Mutations in a minibinder against the toxin Doc

Target, the toxin Doc from the PVC group (possibly one domain of it): MKEPRWITPAVIHAMHEELLARFGGLSGVRDEGMLASALGSPKKSFAYKGSSLYEQAADYAVGIVKNHPFVDGNKRTGFMAAYVFLLANGKNFSTTEEAVVLQTLSLAAGEISGAEYALWLEDSCE

Starting design, an 81-residue minibinder: SAREKFLKRVDRIKKYVADDNPDGKINDMDVVTLKSLLEVFYGGYDEETVKKAMDSIKEVKGMTPDEALKKLIEILDKYFN

The predicted pose of the binder on its target:
Amino acid sequence: MKEPRWITPAVIHAMHEELLARFGGLSGVRDEGMLASALGSPKKSFAYKGSSLYEQAADYAVGIVKNHPFVDGNKRTGFMAAYVFLLANGKNFSTTEEAVVLQTLSLAAGEISGAEYALWLEDSCE
Amino acid sequence: SAREKFLKRVDRIKKYVADDNPDGKINDMDVVTLKSLLEVFYGGYDEETVKKAMDSIKEVKGMTPDEALKKLIEILDKYFN
Repeated sequence: MKEPRWITPAVIHAMHEELLARFGGLSGVRDEGMLASALGSPKKSFAYKGSSLYEQAADYAVGIVKNHPFVDGNKRTGFMAAYVFLLANGKNFSTTEEAVVLQTLSLAAGEISGAEYALWLEDSCE
Repeated sequence: SAREKFLKRVDRIKKYVADDNPDGKINDMDVVTLKSLLEVFYGGYDEETVKKAMDSIKEVKGMTPDEALKKLIEILDKYFN
């Protein structure tokens, strides 16, 4: 199993800043420990469970969408981290904006699990 | 190289922008994606130069994928050659 290219702190901060600049919201990290955990979780899942790229992408989304490491922009940043991770690792993600909104809100509300979010990500890739 | 890896990902995105965006043009989320990918592949380069290149990427909003690719190549040539 080839180790993927991971989202770094520099990437996640740049991404978050850009999303706030375009869509609004207050800047800042609410919980540095939760942010570090969110970036580390897919690496641990890879190392200890042999998780798929899609499960690793979903781990980014779960860690950010559900645990709110940022003051604002957690839903958008959580999805974008998953999306950019898949693209950076050679997957071609394509779906509707409506599906992105519905799936990410369902994850945030606890209506679907991280595993179910991973299946949706996989179904949206070629 | 960073250039090859970045442009390969941009080329893959072109089709989905043309097919999935209502107007077939680069939107705000696409710009964020492109800036994020630049940071992924060019993050080891000079920080000030990378920031300037990232700022220039905002210019592709509203372009067709082919226009955006041409502009992105110009940006890479300006800052990283």

The binder's helix 2 lies across a helical target surface, where hydrophobic L19, M80, Y83 and V84 are bordered by charged E18 and R22. Its helix 1 runs past target R5, L87 and the loop around N92 and S94. All structures and binding outcomes here come from computation rather than measurement. Each candidate is made from, and compared with, the working design, meaning the best so far.

1. How does K5E/R9D/D19K compare with the starting design? Result: It is predicted to bind far more tightly. In binder helix 1, E5 forms a salt bridge with target R5, where K5 presented a like charge. Binder D9 rests against target L87, giving up R9's hydrogen bonds to the L87 and A88 backbone. Binder K19 grazes target S94, and binder R12 shifts its hydrogen bond from target G90 to N92. Better charge matching plausibly helps, though no mutation is tested alone. This becomes the working design.

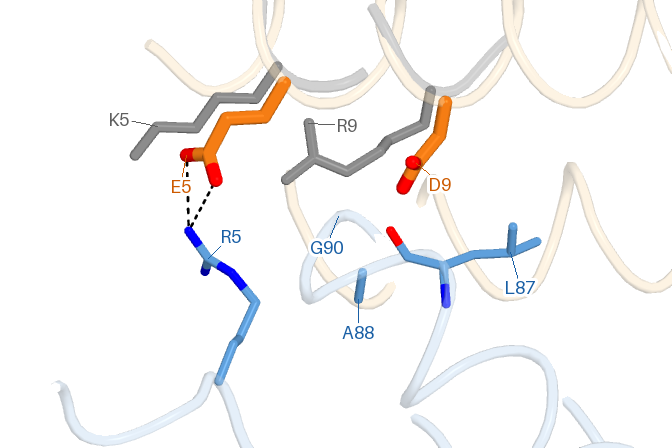
K5E and R9D near target R5, L87, A88 and G90, with old side chains gray, new ones orange and target residues blue. The close-ups each come from a single predicted structure, whose polar contacts are dashed; some don't hold up in repeat predictions, and the text doesn't count them.

2. True or false: D28W binds less tightly than the working design. Result: True, predicted binding is weaker. In helix 2, tryptophan touches target L19, R22 and F23 but forfeits the aspartate's salt bridge to R22. Binder V31 and V32 also lose contact with target R22 and M80, respectively. The added hydrophobic surface apparently cannot repay these losses.

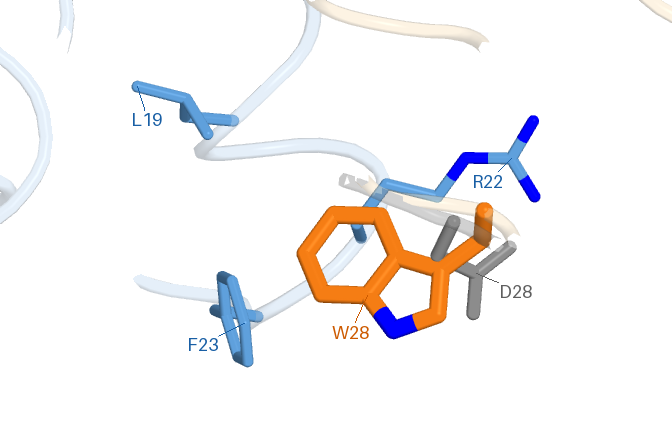
D28W beside target L19, R22 and F23.

3. Is M54D bad news for binding? Result: Yes, modelled binding suffers. The methionine in helix 3 only brushes target A14, and aspartate makes no lasting contact, so the interface does little to explain the drop.

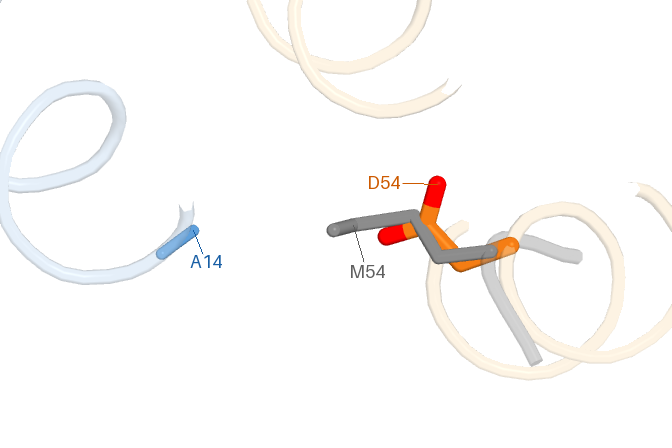
M54D near target A14.

4. How does T33I compare with the working design? Result: Its predicted affinity falls far short. The threonine in helix 2 lies against target Y83, while isoleucine reaches both Y83 and M80. Added contact does not explain a loss, though the spot may need a smaller or more polar side chain.

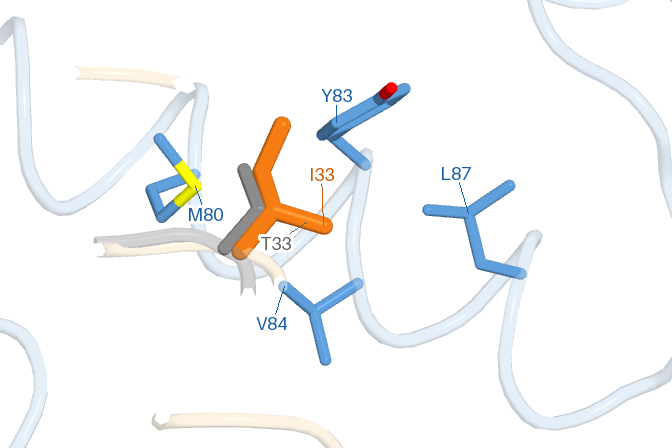
T33I among target M80, Y83, V84 and L87.

5. True or false: V31R weakens binding. Result: True, and by a large predicted margin. The valine in helix 2 leans on target R22, whereas arginine brings a positive charge beside it, probably causing repulsion. Binder D9 and I13 also lose touch with target L87.

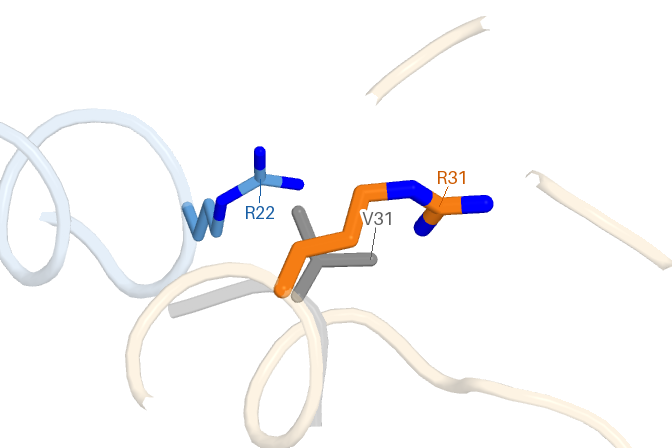
V31R beside target R22.

6. Does S36W spell trouble for binding? Result: Yes, computed binding drops sharply. The small serine in helix 2 sits against target V84. With tryptophan, the binder cannot be placed reliably, so crowding is a reasonable but unconfirmed explanation.

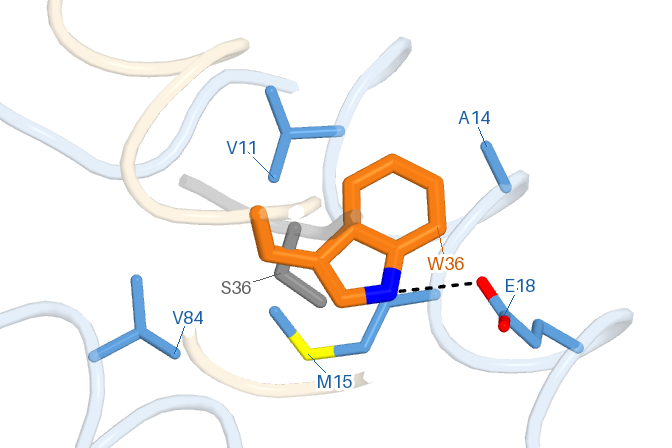
S36W with target V11, A14, M15, E18 and V84.

7. Where does S36Y stand against the working design? Result: Far below it in predicted affinity. Tyrosine keeps a hydroxyl but adds a ring where serine meets target V84, and the binding arrangement is again uncertain. Together, the two aromatic replacements suggest there is little room here.

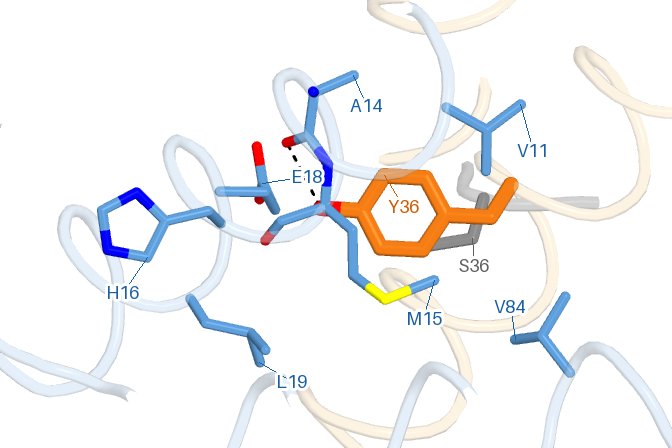
S36Y with nearby target residues, including V11, M15, E18 and V84.

8. True or false: L37F loosens the binder's hold. Result: True, it is predicted to bind far less tightly. The leucine in helix 2 fits against target L87 and A88. A rigid ring may suit that space poorly, but there is no dependable model of the complex to show it.

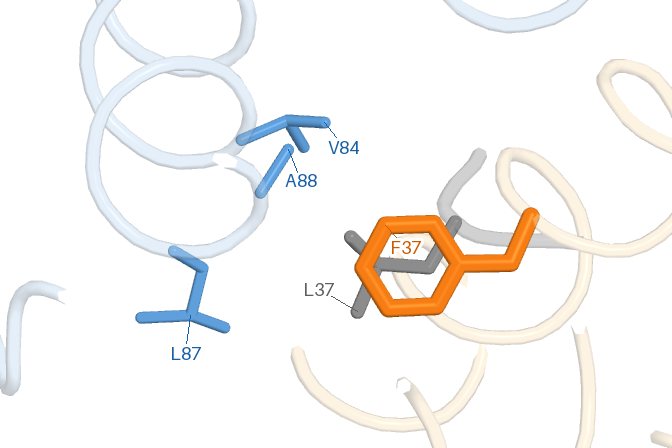
L37F near target V84, L87 and A88.

9. Is K58S bad news for binding? Result: No, predicted binding rises greatly. The lysine in helix 3 skims target R22, whereas serine hydrogen-bonds to it. Trading a positive charge for a hydroxyl plausibly suits this arginine. Elsewhere, binder R12 gains contact with target L87 and binder Y16 hydrogen-bonds to the target T95 backbone, while binder Y16 and L37 part from target N92 and A88, respectively. K58S joins the working design.

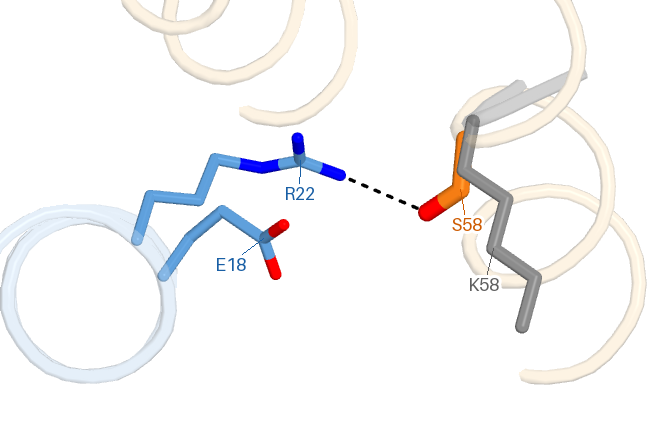
K58S near target E18 and R22.

10. How does D20H compare with the working design? Result: It comes out ahead in predicted affinity. In helix 1, histidine keeps the aspartate's hydrogen bond to target S94, adds another to the T95 backbone and nestles against both residues. This closer fit to the loop seems to outweigh binder R12's lost hydrogen bond to target N92. D20H is carried forward.

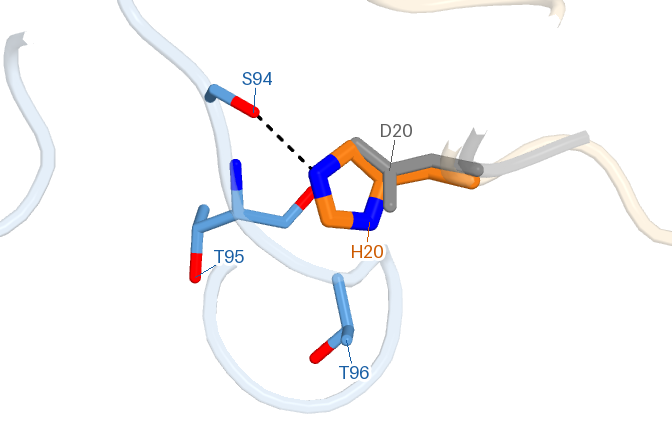
D20H beside target S94, T95 and T96.

11. True or false: K19I/V32P/E39W binds less tightly. Result: True, computed binding is much weaker. Binder I19 loses a glancing contact with target S94, while binder W39 still meets target A10 and V11. Binder P32 keeps the valine's partners and adds target R22, against which binder D28 no longer rests. Proline may distort helix 2, but its effect is not isolated.

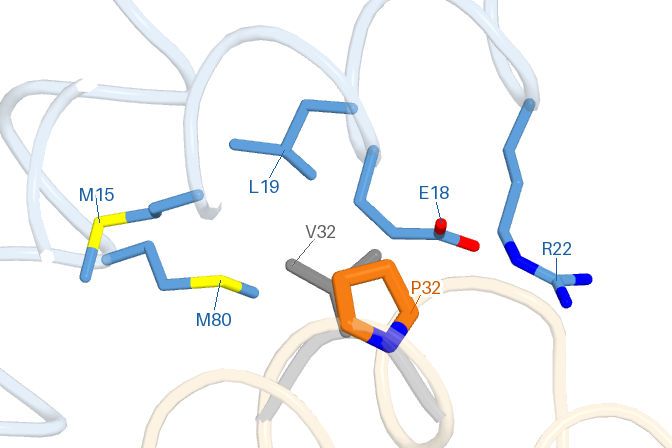
V32P among target M15, E18, L19, R22 and M80.

12. Does K19N/H20I/K35R hurt binding? Result: Yes, severely in the prediction. Binder I20 loses the histidine's hydrogen bonds and close fit to target S94 and T95. Binder N19 only brushes the loop, and binder R35 retains the salt bridge to target E18. Binder D9 and R12 both leave target L87 and approach target R5, one with opposite charge and one with like charge. Releasing the loop is a likely cost, though any of the mutations could contribute.

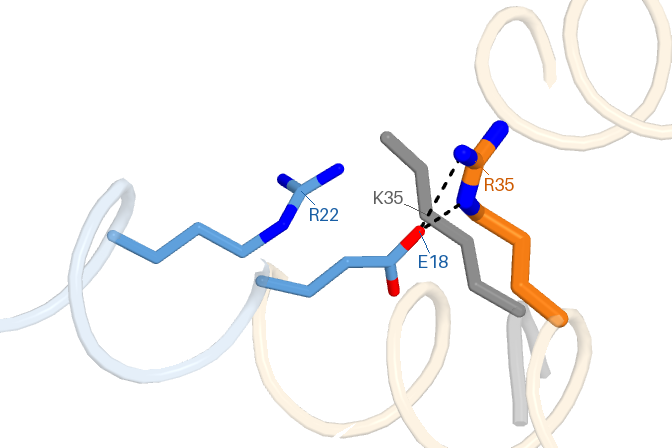
K35R beside target E18 and R22.

13. How does A18S/H20K/V32A fare against the working design? Result: The two match closely in predicted affinity. Binder K20 exchanges the histidine's loop contacts for a salt bridge to target E97, which binder N27 now hydrogen-bonds to as well. Binder A32 still touches target E18, L19 and M80, and binder position 18 stays off the interface. Gains and losses may cancel, and the working design is unchanged.

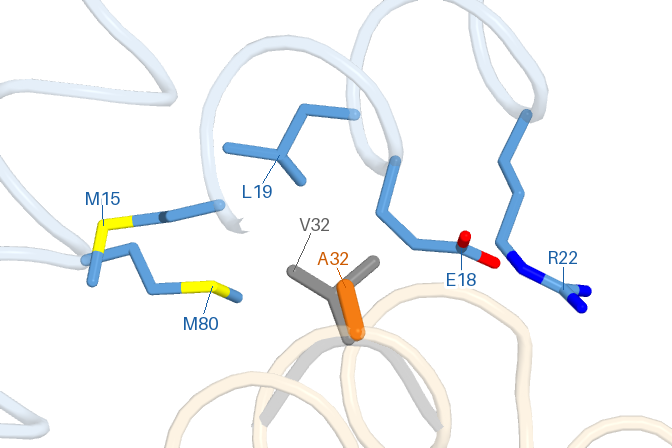
V32A among target M15, E18, L19, R22 and M80.

14. True or false: D28T/M29R/L37D lowers affinity. Result: True, modelled affinity falls steeply. The binder shifts, and its positions 28 and 5 lose their salt bridges to target R22 and R5. Binder R29 leaves target F23 and pairs with E97, while binder D37 leaves target L87 and pairs with R5. The new charge pairs seem a poor substitute for the original fit, though no single mutation can be blamed.

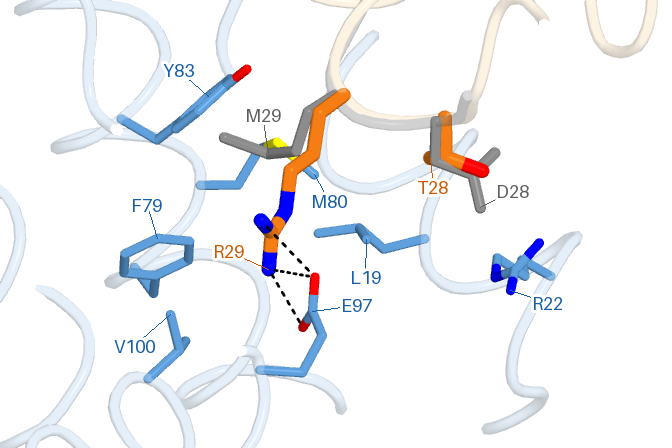
M29R and D28T, with the old binder overlaid on the new pose, near target residues including R22, M80, Y83 and E97.

15. Is E5D/D28R/K35R bad news for binding? Result: Yes, binding is expected to weaken. Binder D5 and R35 preserve the salt bridges to target R5 and E18. Binder R28 still lies against target R22 and F23, but a hydrogen bond to the R22 backbone replaces the salt bridge. That exchange is the likeliest cost among these changes.

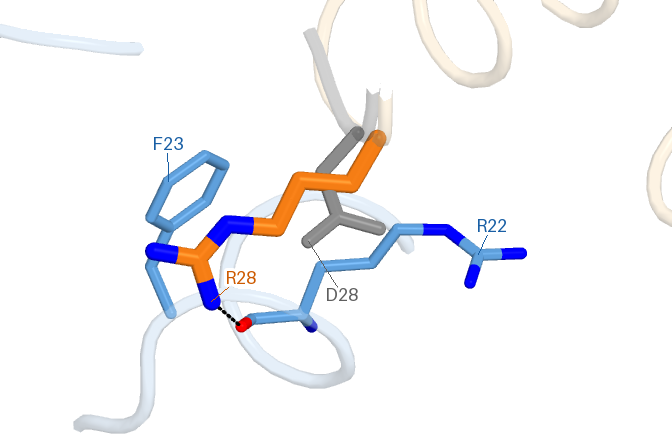
D28R beside target R22 and F23.

16. How does V32F compare with the working design? Result: It trails far behind in computed affinity. Phenylalanine adds target M15 to the valine's partners E18, L19 and M80. However, binder D28 loses target F23, and binder V31 and S58 lose their contact and hydrogen bond, respectively, with target R22. The ring may wedge the surfaces apart.

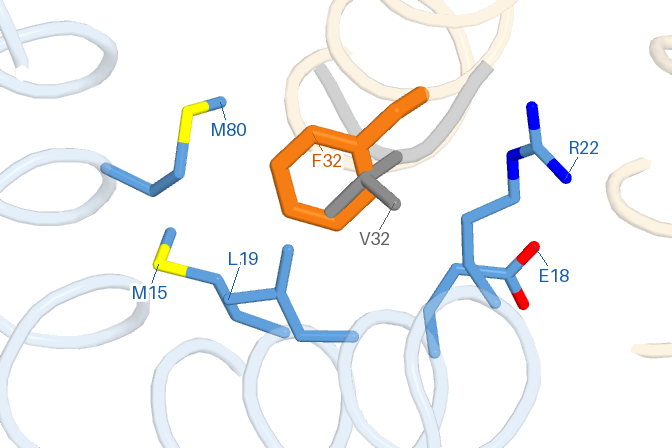
V32F among target M15, E18, L19, R22 and M80.

17. True or false: D9Q/K19T/D28M weakens binding. Result: True, the predicted loss is large. Binder M28 stays against target R22 and F23 without a salt bridge, and binder T19 makes no lasting contact. Binder Q9 hydrogen-bonds to the target L87 backbone, but binder R12 and I13 slip off that leucine, and binder V31 off target R22. The missing salt bridge fits the other position 28 results, although the accompanying mutations may also matter.

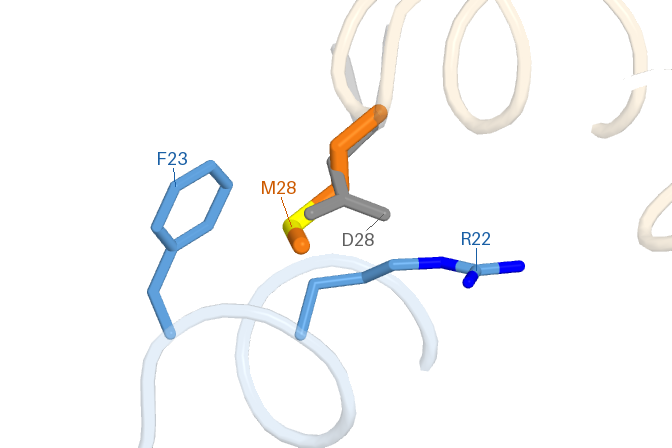
D28M beside target R22 and F23.

The best design overall is candidate 10, which carries K5E/R9D/D19K/D20H/K58S. Its interface is modelled with confidence, and it is predicted to bind far more tightly than the start.

Final sequence: SAREEFLKDVDRIKKYVAKHNPDGKINDMDVVTLKSLLEVFYGGYDEETVKKAMDSISEVKGMTPDEALKKLIEILDKYFN

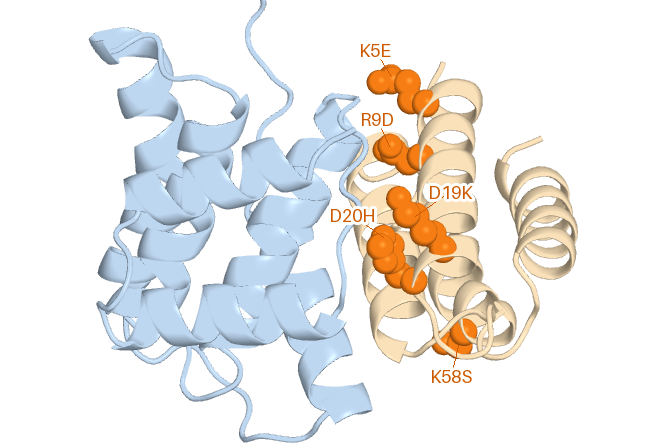
The final complex, with the target pale blue, the binder pale orange and the side chains that differ from the start as orange spheres.

What does this target want from a binder? The predictions favor complementary partners for its arginines. Target R22 is best served by acidic D28 and small, polar S58 on the binder, and target R5 pairs with an acid at binder position 5, though that is tested only alongside other mutations. At binder position 20 they favor histidine, hydrogen-bonded to the target loop at S94 and T95, while a lysine reaching target E97 does about as well in one combination.

Along binder helix 2, the predictions favor a close fit: hydrophobic M29, V31 and L37, compact V32 (or perhaps alanine), and small T33 and S36. They disfavor aromatic rings at binder positions 32, 36 and 37, isoleucine at 33, aspartate at 54, positive charge at 31 or 58, and giving up the acid at 28.